Shaping an antibody against a Clostridium DUF1284 protein

The surface this antibody covers has three parts: a helix bearing aromatic and charged side chains, a largely hydrophobic patch of strands, and a loop with an aspartate beside a phenylalanine. It belongs to a DUF1284 domain-containing protein from Clostridium. Every structure and binding effect described here is a computational prediction, not a measurement.

The target: MIKLRPHHLLCLQGYEGKGYDEFFTKNMDKIYDALNNDFSILFQLQTHNDSICECCPNKIDEFNCNSNEKIIAMDNKVLSKFNLKPNGVYNFHHTIEFINSKITYDIFENICGSCEWYDLGICKEKIFKK

The starting Fv: VH: QVQLQESGPGLVAPSQSLSITCTVSGFPDTAPELNWVRQPPGKGLEWLGMISLSDRKGYNSALKSRLSISKDNSKSQVFLKMNSLHTDDTARYYCARRDITNKEYWGQGTTLTVSS VL: DIVLTQSPASLSASVGETVTITCRASGNINKKLAWYQQKQGKSPQLLVYYSSLLADGVPSRFSGSGSGTQYSLKINSLQPDDFGSYYCQHSYGNLTTFGGGTKLEIK

Co-folded model of the target and the binder:
């Protein structure tokens, strides 16, 4: 079962095949394709390094990454804003549709405003464009 | 609190069309997916189709040519339409949804009889 | 399209017994299988999803297992309230299918 940390539910929506390096993007492409080819796919919500983090150059160990405090803060905001539970098992597409039905520009900025890619606008465009 | 209620014509002649309405209350905007299921008398469950919050649709491949699912978000209603009815379409028709926490909610169902 | 074949079609058992119901898929469904209970005159209720995960509020005497094409629902220490029909269900993409059902009669 794919494991996803909370803020990745937003970041996946902005993924366009680009990332830190080729090792990261190959893993991300695999996860993205698995999620998008099956509308019934489940994932387990995880508050530490997940399936995406496995190939991330910022990963230190199972529980830590570079900028760990910032990443944990982003996760906690997603959990609280959308009333999601750590370690819960969810349908991926239902969760995305639920998040997108509740998310506003203010909520998005509160969660993602400190992200190093925030100023690119790609995630914002994808989440709020139909 | 959370309720789904099916309503329909009860009795319809063969070759006519069916429209059944599912009215959703308690969480009208948080239902990512709504499913239609029927059960002929004394028989098992048969999935008919689904509609998602984003208007993604799926239909039972054997019935696809006769089925249409639509919704009216302003009234919190989902509609099942079926054309060219047969007596074999006699069944109890349910609407059901699963929320993101994997809780499922089913209506009580409404009976359709297709008879001359 | 995946076809689900349940067995047995009907089953009689006494209160306190343990029973197992099986569901065979026509191809690998990768644990994407749910179990439903339907009591006579009532709407179906979800018991198990993803082969082995219990739905909220379902007693731990119910358990699901299986992978690939072979799946089972086990009911330990049958209670009178367990009487009814049981269905397996598979979903992939936008499509869903049910098994033919198993009727459980309590003696």
């Amino acid at each position: 079962m794919i494991k996803l940390r909370p803020h990745h539910l937003l970041c996946l929506q902005g993924y366009e095949g680009k990332g830190y390096d080729e090792f990261f993007t190959k893993n991300m492409d695999k996860i993205y394709d698995a999620l998008n080819n099956d509308f019934s796919i489940l994932f387990q919500l995880q508050t530490h390094n997940d399936s995406i983090c496995e190939c991330c150059p910022n990963k230190i160990d199972e529980f830590n990454c570079n900028s760990n405090e910032k990443i944990i803060a982003m996760d906690n905001k997603v959990l609280s804003k959308f009333n999601l539970k750590p370690n819960g098992v969810y349908n991926f597409h239902h969760t995305i549709e639920f998040i997108n039905s509740k998310i506003t520009y203010d909520i998005f900025e509160n969660i993602c405003g400190s992200c190093e890619w925030y100023d690119l606008g790609i995630c914002k465009e994808k989440i709020f464009k139909k | 609190q959370v309720q789904l209620q099916e309503s329909g014509p009860g009795l319809v002649a063969p070759s006519q069309s069916l429209s059944i309405t599912c009215t959703v209350s308690g969480f009208p905007d948080t239902a990512p997916e709504l499913n239609w299921v029927r059960q002929p008398p004394g028989k098992g469950l048969e999935w008919l189709g689904m509609i998602s919050l984003s208007d993604r649709k799926g239909y039972n491949s054997a019935l696809k040519s006769r089925l249409s699912i639509s919704k009216d978000n302003s009234k919190s209603q989902v509609f099942l339409k079926m054309n060219s009815l047969h007596t074999d379409d006699t069944a109890r028709y349910y609407c059901a949804r699963r929320d993101i926490t994997n809780k499922e909610y089913w209506g009580q169902g409404t009976t359709l009889t297709v008879s001359s | 399209d995946i076809v689900l074949t349940q067995s047995p079609a009907s089953l009689s058992a006494s209160v306190g017994e343990t029973v197992t119901i099986t569901c065979r898929a026509s191809g690998n469904i990768n644990k994407k299988l749910a179990w439903y209970q339907q009591k006579q005159g009532k709407s179906p209720q979800l018991l198990v999803y993803y082969s082995s995960l219990l739905a909220d509020g379902v007693p731990s005497r119910f358990s699901g297992s299986g992978s690939g094409t072979q799946y089972s629902l086990k009911i330990n220490s049958l209670q009178p309230d367990d009487f009814g029909s049981y269905y397996c269900q598979h979903s992939y993409g936008n499509l869903t299918t049910f098994g033919g059902g198993t009727k459980l009669e309590i003696k």

Binder residues are marked VH or VL and numbered sequentially along each chain; unmarked residues are the target's. Each trial modifies the template, meaning the best design so far.

We begin in CDR-L3, where the backbone of VL G93 hydrogen-bonds to D38 in the target's loop. Could VL G93E cost the binder some of its grip? Yes, the predicted grip loosens sharply, and no reliable pose emerges. A glutamate may be repelled by the acidic D38, or the loop may need glycine's flexibility.

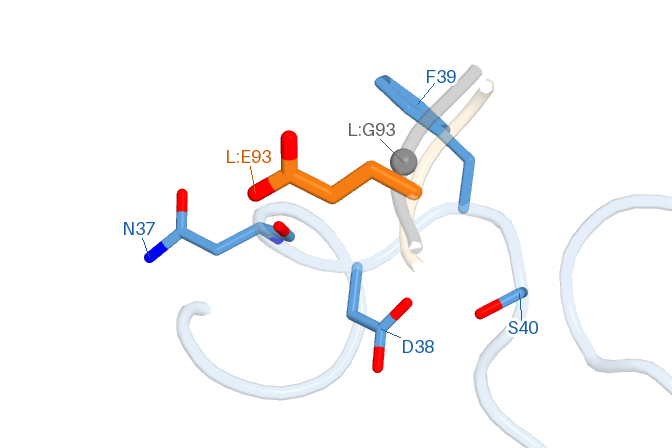
VL G93E near N37, D38, F39 and S40, with the old side chain in gray, the new one in orange and target residues in blue. These views use one predicted model apiece and draw its polar contacts as dashes; a bond that most other predictions lack is treated as absent in the text.

VL L53, in CDR-L2, rests against the strand residue V89. Is the VL L53T variant a poorer binder than the template? Yes, it is predicted to be far poorer, and its placement is uncertain. Threonine is shorter and more polar, so it probably covers the hydrophobic valine less well.

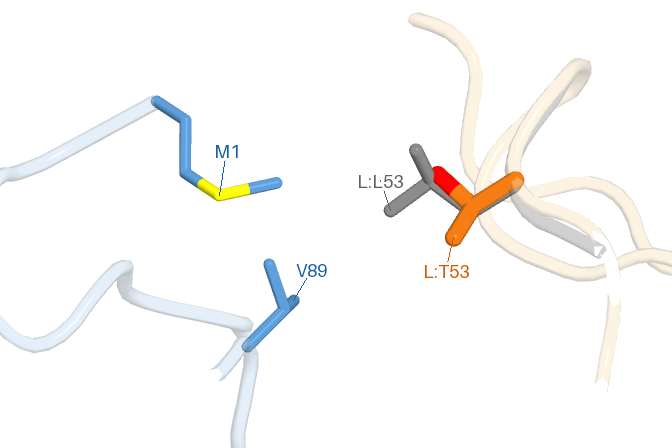
VL L53T laid onto the template's pose, with M1 and V89.

Nearby, the framework residue VL Y49 lies against L42, while VL Y50 touches both M1 and L42. Should VL Y49G + VL Y50M be considered a gain-of-binding variant? No, it loses a great deal of predicted binding and has no dependable pose. Removing both rings plausibly uncovers L42, though we cannot divide the blame between the replacements.

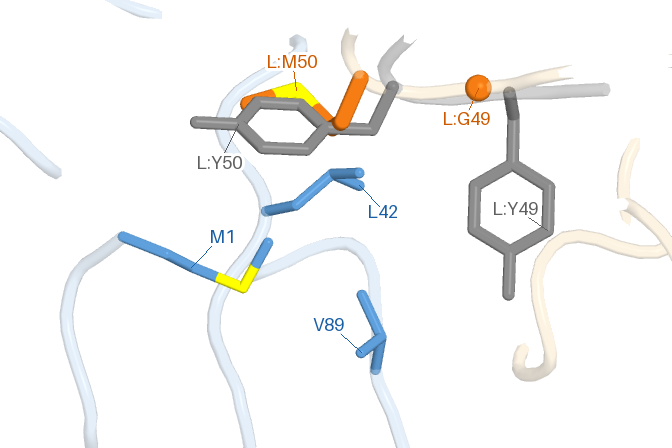
VL Y49G + VL Y50M beside M1, L42 and V89.

Now take VH R98Y + VL Y50G. The arginine, in CDR-H3, only grazes H94, and the tyrosine is the one covering M1 and L42. Does this pair render the binder less effective? Yes, much less effective in the prediction, with no trustworthy pose. Losing VL Y50 is a suspect shared with the previous trial, but neither trial tests it alone.

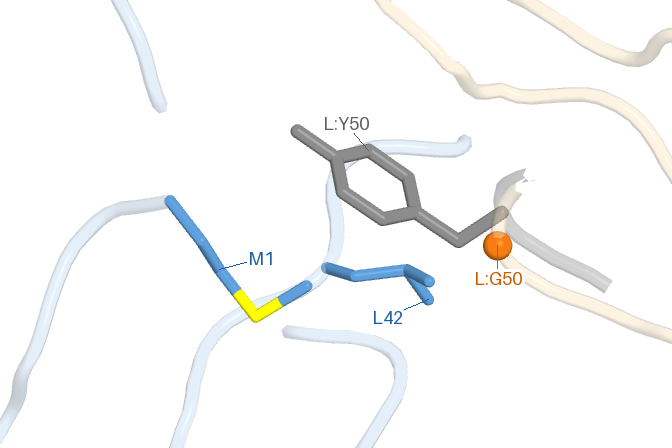
VL Y50G laid onto the template's pose, with M1 and L42.

VH I100, in CDR-H3, nestles among the rings of Y90, H94 and F98, where strand meets helix. Would you keep the VH I100V variant or drop it? Drop it; computed binding suffers badly. There is no clear pose to inspect, but valine, one carbon smaller, may leave this hollow underfilled.

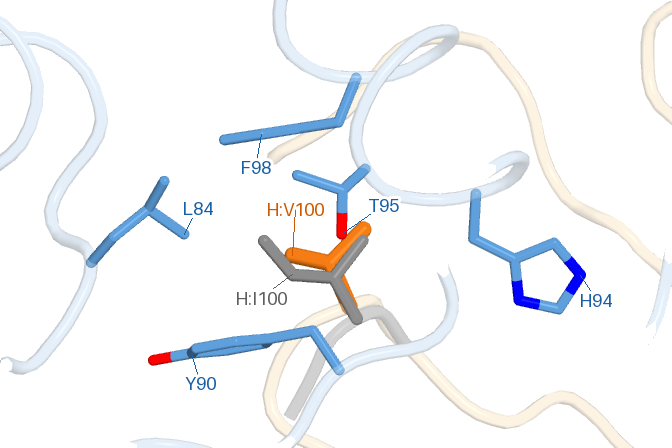
VH I100V among L84, Y90, H94, T95 and F98.

In CDR-H1, VH P32 leans on the helix at H94. Could VH P32K weaken the binder's hold? Yes, the modelled hold is far weaker, and the binder cannot be placed with confidence. A long, charged lysine may be hard to accommodate where compact proline sits.

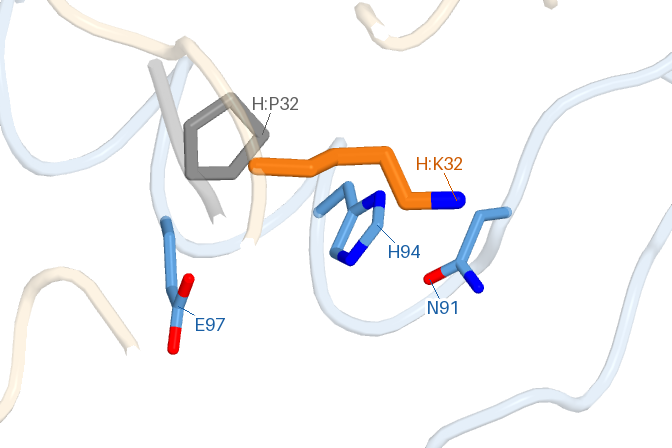
VH P32K laid onto the template's pose, with N91, H94 and E97.

In the same loop, VH D29 just brushes the target's S101. Is the VH D29E variant a poorer binder than the template? No, it is predicted to be about equivalent, and the template stays. The glutamate makes no lasting target contact, and preserving the charge at the rim probably disturbs little.

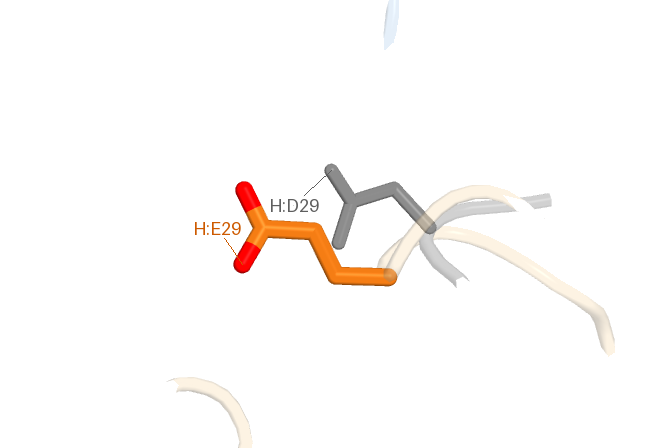
VH D29E, with no target residue close enough to be drawn.

VH E33, also in CDR-H1, presses against H94 and hydrogen-bonds to it, while VL G93 offers its backbone to D38. Should VH E33T + VL G93W count as a gain of binding? No, the computed loss is large, and the pose is unresolved. Threonine may fall short of H94, or tryptophan may crowd the target's loop; either could be enough.

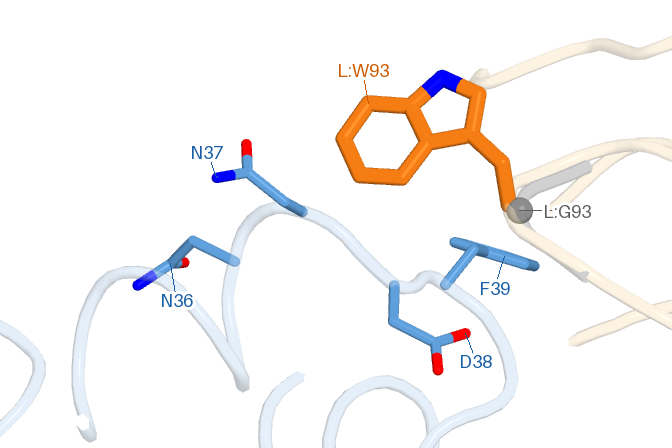
VL G93W near N36, N37, D38 and F39.

Return to VH I100, between Y90, H94 and F98. Does VH I100F make the binder less effective? Yes, it is expected to bind far less well, and no convincing pose appears. A ring among rings sounds attractive, but phenylalanine is broad and rigid and may not fit the space.

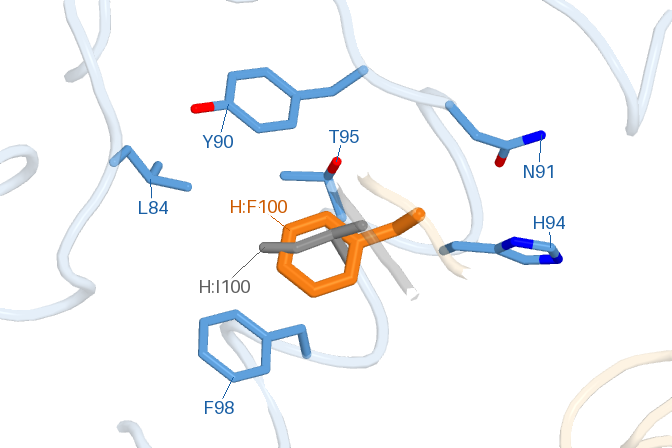
VH I100F among L84, Y90, N91, H94, T95 and F98.

VH P32A puts alanine in place of the proline that leans on H94. Would you keep it or drop it? Keep it; predicted binding improves, and this becomes the template. Alanine still touches H94. Elsewhere, VH I100 gains a backbone-to-backbone hydrogen bond with N91, and VH T101 settles against Y90. A small residue free of proline's constraint may let CDR-H3 seat better, without the bulk that lysine brings.

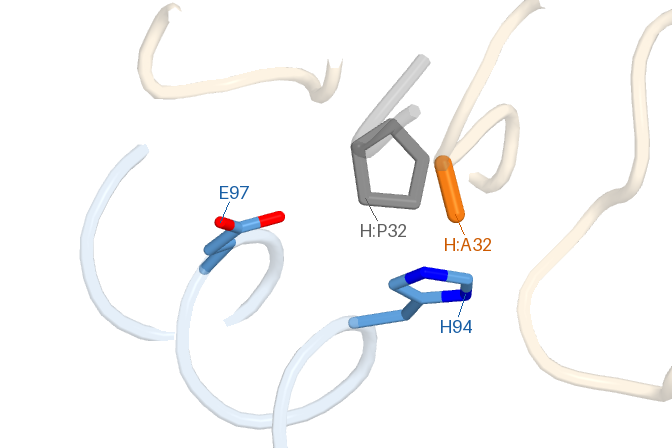
VH P32A beside H94 and E97.

On this template, VH I100 has its three aromatic neighbours and the backbone bond to N91. Could VH I100M cost the binder some grip? No, the predicted grip tightens, and the replacement joins VH P32A in the template. Methionine retains those contacts and also reaches T95. Meanwhile VH A31 comes against H94, and VH T30 parts from F98. A long, flexible chain probably fills a space that valine underfills and phenylalanine crowds, although those two were tried with VH P32 still present.

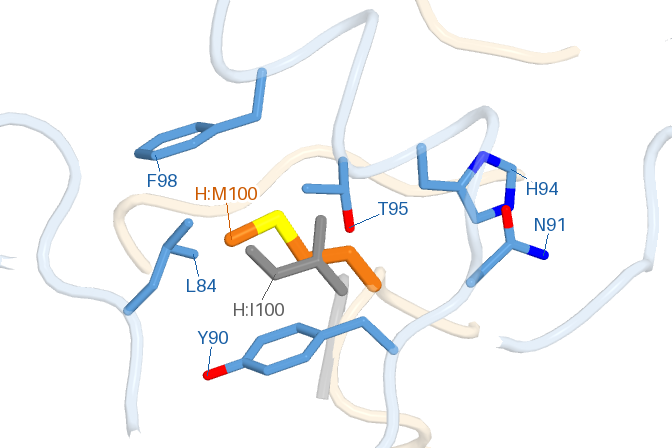
VH I100M among L84, Y90, N91, H94, T95 and F98.

VH S52, in CDR-H2, hydrogen-bonds to E97 on the helix. Is the VH S52I variant a poorer binder? No, it is computed to be roughly equivalent, so serine stays. Isoleucine only skims E97. The salt bridge from VH D29 to K102 goes, as does the contact of VH A31 with H94, and VH E33 now bonds to H94 through its backbone instead of its side chain. The contacts do not explain why these losses cost so little.

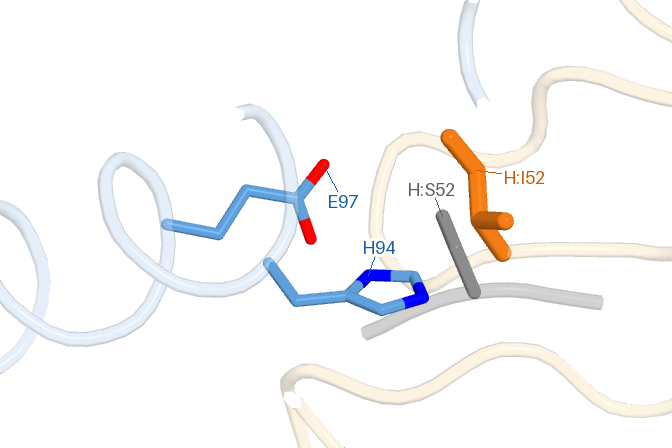
VH S52I beside H94 and E97.

Back in CDR-L3, VL N94 lies against F39. Should VL N94S be considered a gain-of-binding variant? No, the predicted effect is about neutral, and the template is unchanged. The shorter serine hardly reaches F39, which suggests that this particular contact contributes little.

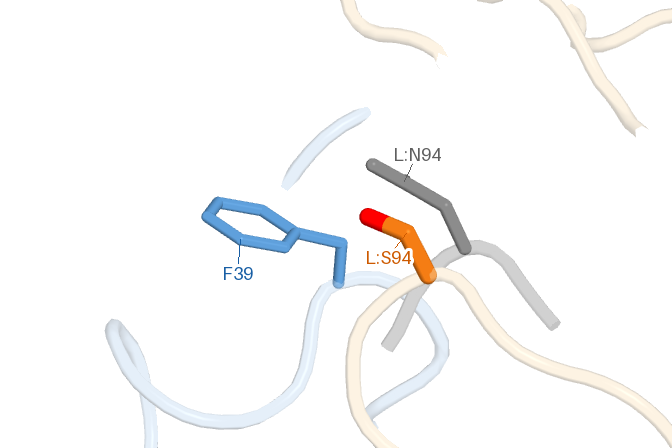
VL N94S beside F39.

VL K32, in CDR-L1, forms a salt bridge with D38, and the backbone of VL S91, in CDR-L3, hydrogen-bonds to S40. Does VL K32Q + VL S91D render the binder less effective? No, it is predicted to be more effective, and both replacements enter the template. Glutamine hydrogen-bonds to D38, and aspartate rests against S40. VL N94 gains hydrogen bonds to the backbone of N37 and F39, while D38 loses its packing with VL Y92 and its bond to the backbone of VL G93. The benefit may come from this rearrangement along the target's loop, but neither replacement can be credited alone.

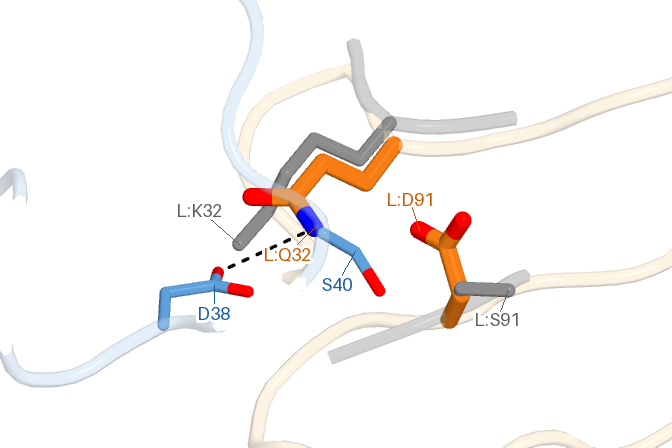
VL K32Q + VL S91D beside D38 and S40.

The best design overall carries VH P32A + VH I100M + VL K32Q + VL S91D. It is predicted to bind far better than the starting Fv, with a confidently modelled interface.

Its sequence: VH: QVQLQESGPGLVAPSQSLSITCTVSGFPDTAAELNWVRQPPGKGLEWLGMISLSDRKGYNSALKSRLSISKDNSKSQVFLKMNSLHTDDTARYYCARRDMTNKEYWGQGTTLTVSS VL: DIVLTQSPASLSASVGETVTITCRASGNINKQLAWYQQKQGKSPQLLVYYSSLLADGVPSRFSGSGSGTQYSLKINSLQPDDFGSYYCQHDYGNLTTFGGGTKLEIK

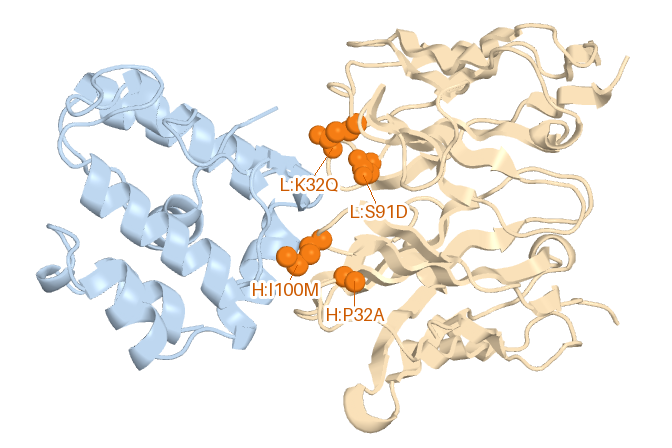
The whole final complex, with the target in pale blue, the binder in pale orange and side chains that differ from the start as orange spheres.

So what does this target want from a binder? In the hollow lined by Y90, H94, T95 and F98, the predictions favor a flexible hydrophobic side chain, VH M100, with CDR-H3 also hydrogen-bonding to the backbone of N91 and V89. Against H94 they favor a small residue, VH A32, alongside VH E33. E97 is met by VH S52, VH L53 and VH S54, though the hydrogen bond from VH S52 appears dispensable.

Over M1, L42 and V89, the predictions favor keeping the aromatic and hydrophobic cover of VL Y49, VL Y50 and VL L53. Along the loop from N37 to S40, they favor polar partners, VL Q32 together with VL D91, with VL N94 bonding to the target's backbone; a salt bridge to D38 is not required. They argue against valine or phenylalanine at VH 100, lysine at VH 32, threonine at VL 53 and glutamate at VL 93. On the evidence of paired replacements only, they also discourage removing the tyrosines over L42, shortening VH E33 or putting tryptophan at VL 93.